The target is a B12-binding domain-containing protein: MKSKIRILIGKPGLDGHDRGAKIVARCLRDAGFEVIYTGLHQTPEMIVNTAIQEDVDAIGLSILSGAHNHLFPEVIRLLKENNAHDIKLFGGGIIPEDEITQLKKLGVAQIFTPGTDTRDIVEWVKNNVG

The starting antibody Fv, numbered sequentially along each chain: VH: QVQLQESGPGLVKPSETLSLTCTVSGFSLRVLLLHWVRQAPGKGLEWLGVIIGIGQARYNTPFTSRLTISVDTSKNQFSLKLSSVTAADTAVYYCARISVRGLTHWGQGTLVTVSS VL: EIVLTQSPDFQSVTPKEKVTITCRASQSVDHRLHWYQQKPDQSPKLLIKHASTLQSGIPSRFSGSGSGTDFTLTINSLEAEDAATYYCQQKHSRELTFGQGTKLEIK

This is the structural model for those sequences.
């Protein structure tokens, strides 16, 4: 019996835009994944604490506020400090392509742009998480 | 390096409250990943609970009425109180920290004996 | 509550032999099962996380397998220092539980 993938979907920082994150969370649940949605305004510490305590396989960060250059590296740092960097980190938001490249070098497994079909996110999780 | 050290009284009378402190050093306590586990003499390991946030803990079901777990982040201290103890609560008490999804860092343990 | 039942409770073993310890869960824990070693008068030490992933610094003679309800810890070529009690532990549910332990002694 294949293990059920557990995914945390988080909205760190002061970002109040959660419609896309809720849609992604629902699509992942409909695809058979276990999804923990943290709600709005989570700190990197809160995200990492929940991810480790719930033993998730992946963290998806939804960032529309442009704070990605701080929030993604801080989550990566906290995961490494807690020896939990095997948890896949992915995200979405309005992020310039050169900054996506830098975030991937830091350890972000994938970043999805606005307008990405949620079915592509589901397929990526199926092929890359677990 | 991360270090965990349990402290508290070694002897507690029946019906009283057992109080233990775990002092964390060598690590900034920004993410709360601390558990309590005990082991009665000659017996197996028993999970007691975990701190999941400031003022929030999750307890093993049999202990929910007697157990309080708390954290003081200013002192890097993680605490356990177990009320109404009996001889069955005699055990080595460990604090432990989760890392890489297992309990990777353990204190040395402290024996608490419940006896008249 | 998820009950973990280990087998055997006790085994007397010969160095260089292959040793197998089993852990059965009362309900599925997916891959969220871990193995610990505890030597006398010492704290437990994590060996295997997530059924099969070897913890850093643990010798390669240790391995784990299984998923769902049936799990196995294997020591391929036992060494004298492996005499200890071994525990499985699940973190699938909100409450952690441990197996009752398996004690290995050297003949």
């Amino acid at each position: 019996m294949k293990s059920k993938i557990r995914i945390l979907i988080g909205k760190p920082g002061l970002d109040g835009h959660d419609r896309g994150a809720k849609i992604v969370a629902r699509c992942l649940r409909d695809a058979g994944f276990e999804v923990i949605y943290t709600g709005l305004h989570q700190t990197p510490e809160m995200i990492v604490n929940t991810a480790i305590q719930e033993d998730v396989d992946a963290i998806g960060l939804s960032i529309l506020s442009g704070a990605h250059n701080h929030l993604f590296p801080e989550v990566i740092r906290l995961l490494k400090e807690n020896n939990a960097h095997d948890i896949k980190l992915f995200g979405g938001g309005i992020i310039p392509e050169d900054e996506i490249t830098q975030l991937k070098k830091l350890g972000v497994a994938q970043i999805f742009t606005p307008g990405t079909d949620t079915r592509d996110i589901v397929e990526w999780v199926k092929n890359n998480v677990g | 390096q991360v270090q965990l050290q349990e402290s508290g009284p070694g002897l507690v009378k029946p019906s009283e409250t057992l109080s233990l402190t775990c002092t964390v050093s060598g690590f900034s306590l920004r993410v709360l990943l601390l558990h309590w586990v005990r082991q009665a003499p000659g017996k197996g390991l028993e999970w007691l609970g975990v701190i999941i946030g400031i003022g929030q803990a999750r307890y093993n079901t049999p202990f929910t009425s007697r157990l309080t777990i708390s954290v003081d982040t200013s002192k890097n201290q993680f605490s356990l109180k177990l009320s109404s103890v009996t001889a069955a609560d005699t055990a080595v008490y460990y604090c432990a920290r989760i890392s890489v999804r297992g309990l990777t860092h353990w204190g040395q343990g402290t024996l608490v004996t419940v006896s008249s | 509550e998820i009950v973990l039942t280990q087998s055997p409770d006790f085994q007397s073993v010969t160095p260089k032999e292959k040793v197998t310890i089993t852990c059965r869960a009362s309900q599925s824990v997916d891959h969220r099962l871990h193995w610990y070693q505890q030597k006398p008068d010492q704290s437990p030490k994590l060996l295997i996380k997530h059924a099969s992933t070897l913890q850093s610094g643990i010798p390669s003679r240790f391995s784990g397998s299984g998923s769902g309800t049936d799990f196995t810890l294997t020591i391929n070529s036992l060494e004298a220092e492996d005499a200890a009690t071994y525990y499985c532990q699940q973190k699938h549910s909100r409450e952690l539980t441990f197996g009752q332990g398996t004690k290995l002694e050297i003949k």

None of these binders has been made or tested, so every structure and binding effect is a prediction.

## Round 1: Heavy 100

We begin with heavy Val100→Asp versus the starting design: a large advantage in predicted binding to the variant. This CDR-H3 residue still rests against target Asn83 and keeps its backbone hydrogen bond to Asn82, though it loses the one to Asn83. Next door, heavy Arg101 gains contact with target Ile87. These shifts don't readily explain so large a gain. The variant becomes our parent sequence.

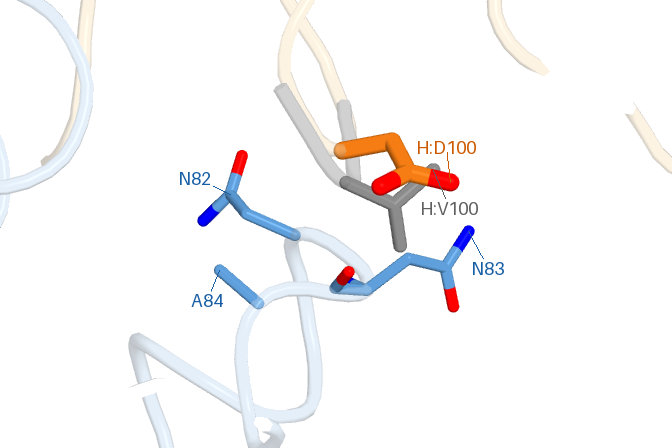
Heavy Val100→Asp, with the old side chain gray, the new one orange, and target Asn82, Asn83 and Ala84 blue. Only one of the repeated predictions is pictured each time, with dashes for its possible hydrogen bonds; the description keeps to bonds found in a majority of the models.

## Round 2: Heavy 31 and 53, light 91

The binder bearing heavy Val31→Arg, heavy Gly53→Tyr and light Lys91→Arg is predicted to outperform the parent sequence. Heavy Arg31 trades valine's packing for a salt bridge to target Glu81, and heavy Tyr53 reaches target Met46. Light Arg91 keeps lysine's hydrogen bonds to the target backbone and adds a salt bridge to Asp55. Arginine plausibly suits this acidic surface, but we can't divide the credit. All three carry forward.

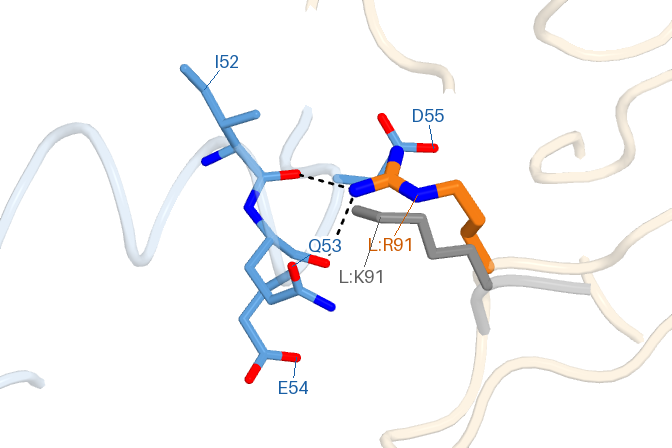
Light Lys91→Arg beside target Ile52, Gln53, Glu54 and Asp55.

## Round 3: Light 92

When you put light His92→Tyr into the binder, predicted affinity holds. Either residue hydrogen-bonds to target Arg6 through its own backbone, which may be why the choice of ring matters little. We keep histidine.

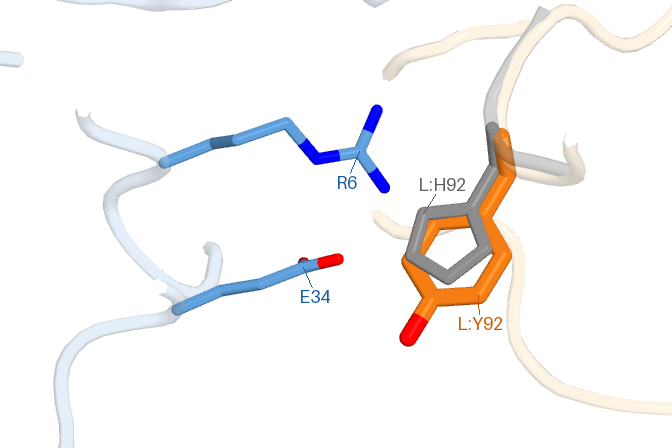
Light His92→Tyr with target Arg6 and Glu34.

## Round 4: Heavy 33

Carrying heavy Leu33→Phe, the binder forms a far weaker modelled interaction than the parent sequence. Leucine sits against target Asn49 and Ile52, along a helix. Phenylalanine meets Asn49 and Gln53, the binder shifts, and heavy His35 and heavy Ile52 lose their hydrogen bonds to that helix. The ring is probably too bulky, so leucine stays.

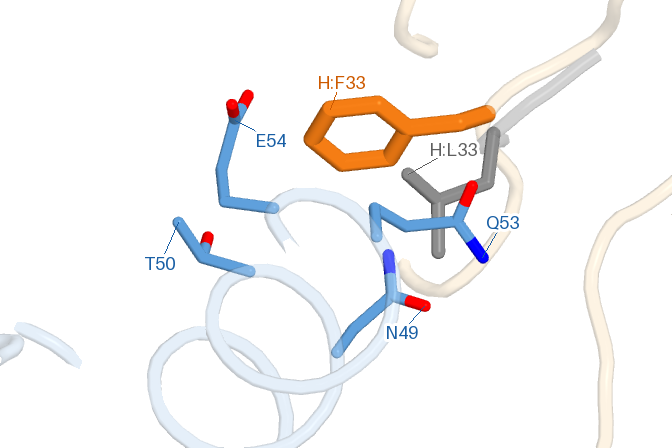
Heavy Leu33→Phe near target Asn49 and Gln53, with the old binder laid onto the new pose.

## Round 5: Light 32 and 91

The variant with light Arg32→Asp and light Arg91→Lys is predicted to be a far worse binder, with no reliable placement on the target. In the parent sequence, these arginines form salt bridges to target Asp57 and Asp55, respectively. Lysine was already workable at light 91, so suspicion falls on the new aspartate, which would face negative charges. We take neither mutation.

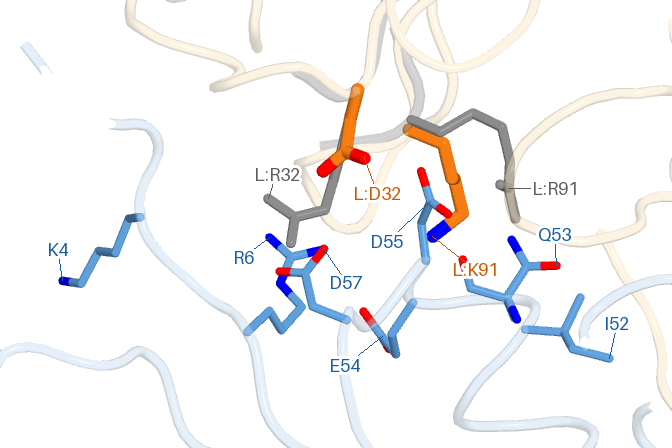
Light Arg32→Asp and Arg91→Lys, laid onto the earlier pose near target Arg6, Asp55 and Asp57.

## Round 6: Heavy 101, light 50

Now heavy Arg101→Leu with light His50→Asn, versus the parent sequence: a large predicted advantage to the parent, which we keep. Heavy Arg101 pairs with target Asp55 and Asp86, and light His50 hydrogen-bonds to that same Asp55. The variant's position is too uncertain to read contacts from, but it probably leaves this acidic patch short of partners.

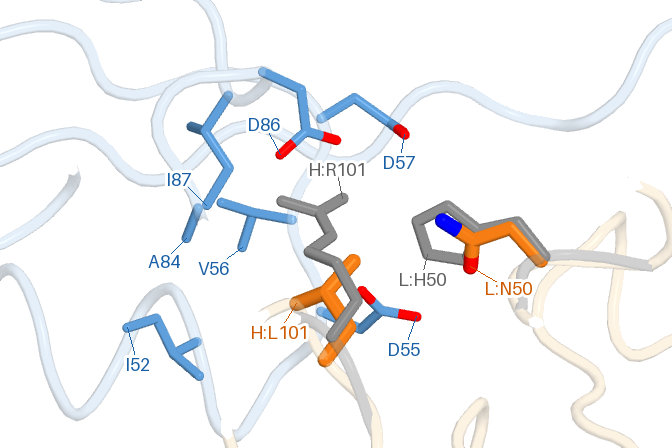
Heavy Arg101→Leu and light His50→Asn, laid onto the earlier pose near target Asp55, Val56 and Asp86.

## Round 7: Heavy 33, light 96

With heavy Leu33→Val and light Leu96→Trp, the binder is expected to outperform the parent sequence. Valine nestles against target Asn49 and Gln53, as phenylalanine did, but its smaller size may let the loop settle. Nearby, heavy Phe27 gains contact with target Glu81, and heavy Arg31 with target Leu78. The tryptophan, like the leucine before it, only grazes target Gln53, though we can't rule out its contribution. Both join the parent sequence.

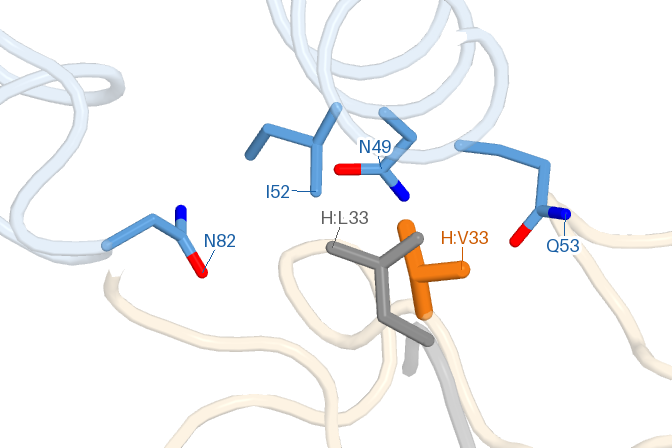
Heavy Leu33→Val among target Asn49, Ile52, Gln53 and Asn82.

## Round 8: Heavy 99, light 94

Put in heavy Ser99→Tyr and light Arg94→Ala, and computed affinity stays about level. Serine's hydrogen bonds to target Asn82 and Asn83 give way to tyrosine packing, while alanine gives up a salt bridge to target Glu54. Heavy Asp100 picks up a hydrogen bond to target Asn83. Gains and losses may cancel, and we leave the parent sequence alone.

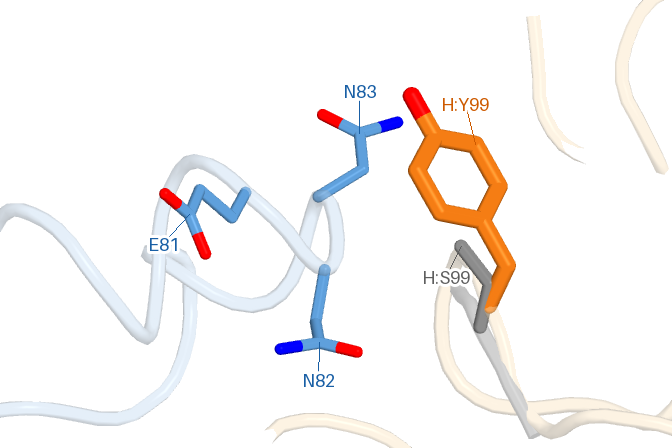
Heavy Ser99→Tyr beside target Glu81, Asn82 and Asn83.

## Round 9: Heavy 31 and 101, light 32

Carrying heavy Arg31→His, heavy Arg101→Met and light Arg32→Tyr, the binder has a far weaker predicted interaction and no dependable docking position. Between them, the original arginines form salt bridges to target Glu81, Asp55, Asp86 and Asp57. Losing that positive charge is the likely cause, though we can't apportion it. We discard the variant.

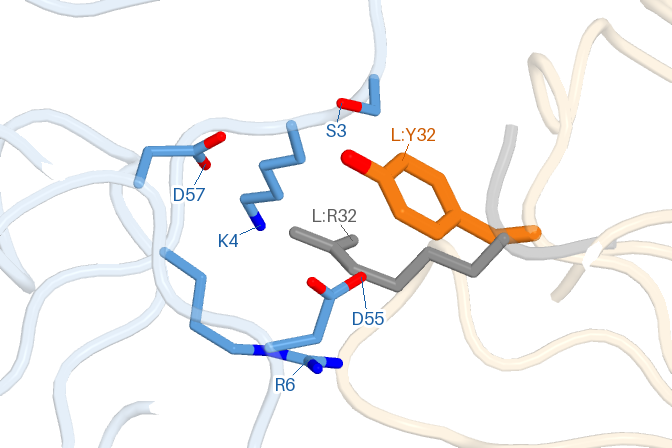
Light Arg32→Tyr with target Arg6, Asp55 and Asp57.

## Round 10: Heavy 99, light 32

The variant with heavy Ser99→Ile and light Arg32→Gln is modelled as a far worse binder, its placement uncertain. Isoleucine can't supply serine's side-chain hydrogen bonds, and neutral glutamine can't form salt bridges to target Asp55 and Asp57. Since replacing the serine was tolerated in round 8, the arginine looks like the greater loss. Neither mutation is kept.

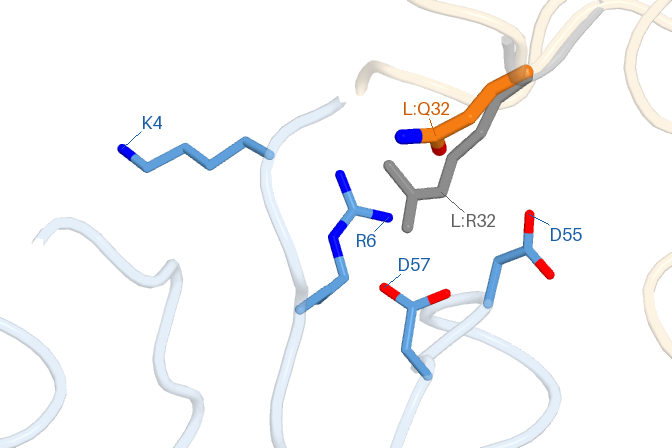
Light Arg32→Gln, laid onto the earlier pose near target Arg6, Asp55 and Asp57.

## Round 11: Heavy 53, light 55

Heavy Tyr53→Thr plus light Gln55→Ile, against the parent sequence: a tie in predicted binding. Threonine still leans on target Met46, suggesting that this contact needs no aromatic ring. Light 55 has no lasting contact with the target either way. The parent sequence stands.

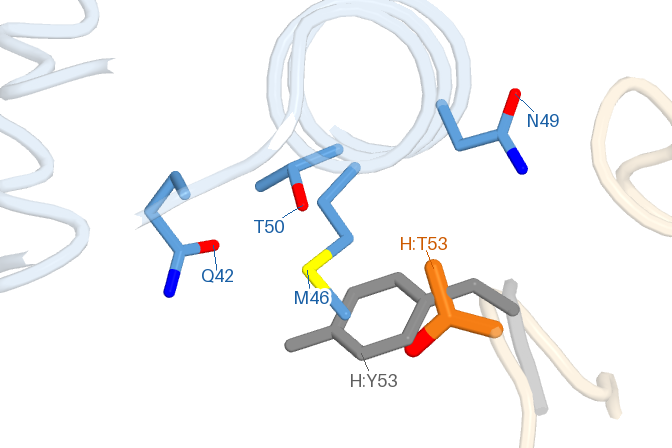
Heavy Tyr53→Thr near target Gln42, Met46, Asn49 and Thr50.

## Round 12: Heavy 58, light 32 and 94

The binder bearing heavy Arg58→Asn, light Arg32→Gly and light Arg94→Glu is predicted to fall far short of the parent sequence, and no trustworthy complex emerges. Heavy Arg58 and light Arg94 both pair with target Glu54, which the new glutamate might repel. Glycine, meanwhile, offers no side chain to target Asp55 and Asp57. We keep the arginines.

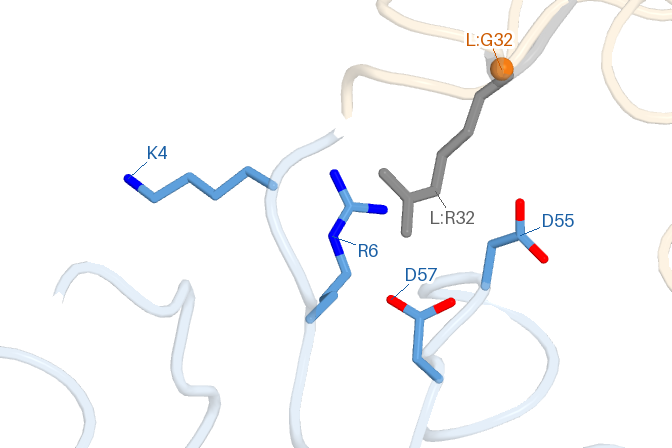
Light Arg32→Gly, laid onto the earlier pose near target Arg6, Asp55 and Asp57.

## Round 13: Light 32

When you introduce light Arg32→Thr alone, predicted affinity falls sharply. The salt bridges to target Asp55 and Asp57 vanish, and the binder sits differently, with threonine hydrogen-bonding to target Glu34. Here we have the position in isolation. Arginine appears to anchor the binder despite the positive target Arg6 close by, which fits every earlier replacement. It stays.

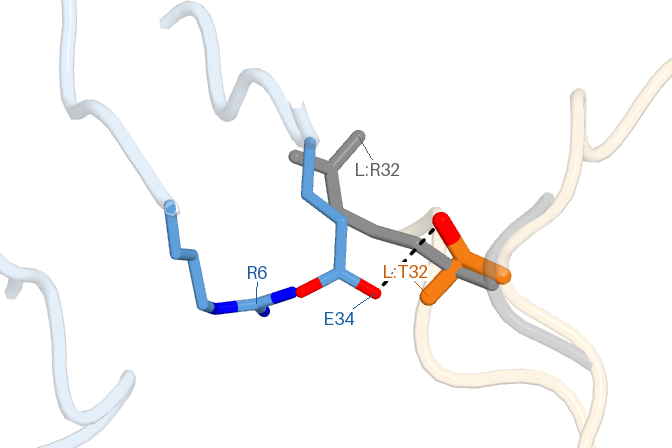
Light Arg32→Thr near target Arg6 and Glu34, with the old binder laid onto the new pose.

## Round 14: Heavy 27, light 30

With heavy Phe27→Leu and light Asp30→Glu, the modelled interaction roughly matches that of the parent sequence. Leucine preserves the contact with target Glu81. Where aspartate only brushes target Ser3 and Lys4, the longer glutamate rests on Ser3 and hydrogen-bonds to the Lys4 backbone. Those added contacts bring no evident benefit, and we adopt neither mutation.

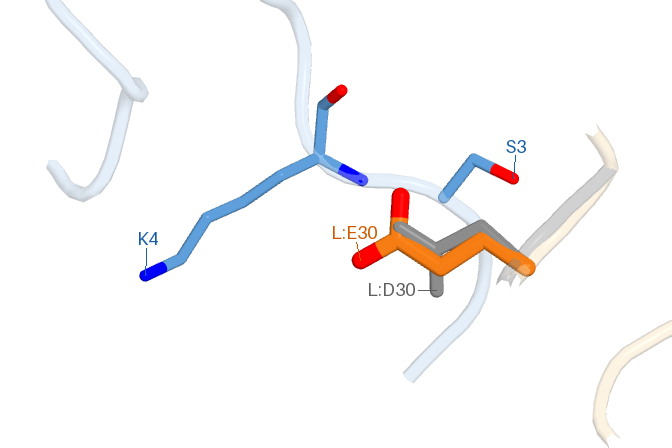
Light Asp30→Glu beside target Ser3 and Lys4.

## Round 15: Heavy 101

The heavy Arg101→Thr variant is expected to be a far worse binder, and it can't be placed with any certainty. Arginine bridges target Asp55 and Asp86, hydrogen-bonds to the Val56 backbone and lies against Ile87. Threonine presumably lacks both the reach and the charge, a reading consistent with the uncharged leucine and methionine we saw earlier. We retain arginine.

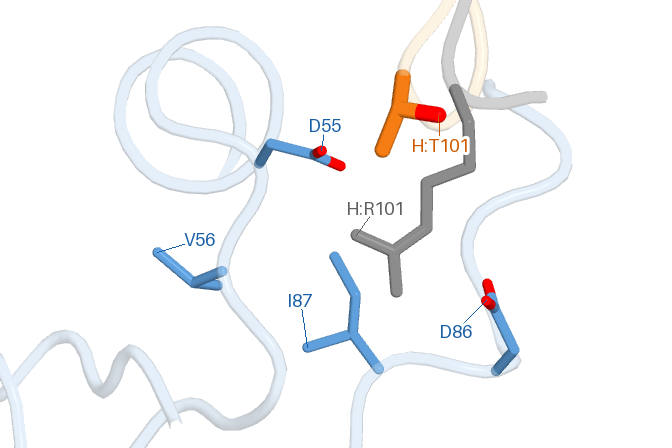
Heavy Arg101→Thr, laid onto the earlier pose near target Asp55, Val56, Asp86 and Ile87.

## Round 16: Heavy 50 and 53

Heavy Val50→Ser with heavy Tyr53→Val, versus the parent sequence: a large predicted advantage to the parent, which we keep. Serine scarcely reaches target Gln53, where valine packed, and heavy 53 loses target Met46. Heavy Ile54 and heavy Arg58 take up packing on those residues, but hydrogen bonds to target Gln53 and Asn49 disappear. The fit along the helix probably suffers, and either mutation could be responsible.

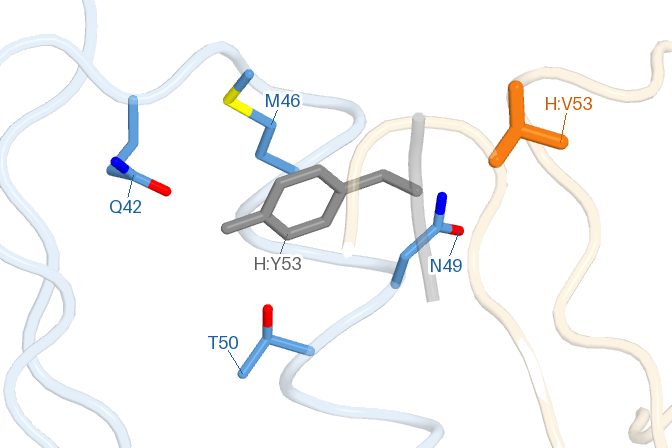
Heavy Tyr53→Val near target Gln42, Met46, Asn49 and Thr50.

## What this target wants

Our best design comes from round 7 and is predicted to bind far better than the start. It carries heavy Val31→Arg, Leu33→Val, Gly53→Tyr and Val100→Asp, with light Lys91→Arg and Leu96→Trp.

Here is its sequence: VH: QVQLQESGPGLVKPSETLSLTCTVSGFSLRRLVLHWVRQAPGKGLEWLGVIIYIGQARYNTPFTSRLTISVDTSKNQFSLKLSSVTAADTAVYYCARISDRGLTHWGQGTLVTVSS VL: EIVLTQSPDFQSVTPKEKVTITCRASQSVDHRLHWYQQKPDQSPKLLIKHASTLQSGIPSRFSGSGSGTDFTLTINSLEAEDAATYYCQQRHSREWTFGQGTKLEIK

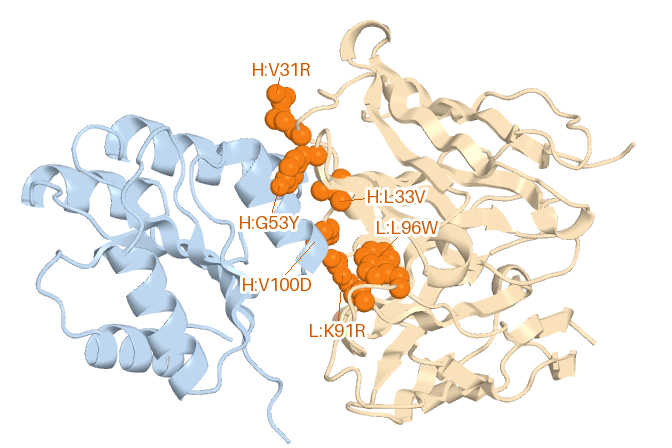
The final complex, with the target pale blue, the binder pale orange, and side chains that differ from the start as orange spheres.

Above all, the predictions favor arginine at light 32 and heavy 101, facing the target's acidic loop residues Asp55, Asp57 and Asp86. Arginines at light 91 and heavy 31 extend that pattern to target Asp55 and Glu81, though their support comes from a combined round. The charge preference is local, since aspartate is strongly favored over valine at heavy 100.

Along the target helix bearing Met46, Asn49 and Gln53, the predictions favor a snug fit: a compact aliphatic residue at heavy 33, probably valine at heavy 50, and tyrosine or threonine at heavy 53. Tryptophan at light 96 is supported only alongside valine at heavy 33. There appears to be more freedom at heavy 27 and 99 and at light 30, 55 and 92.

What the predictions tell you to avoid is a bulky ring at heavy 33, disturbing the hydrogen bonds to target Asn49 and Gln53, and taking the positive charge away from either anchoring arginine.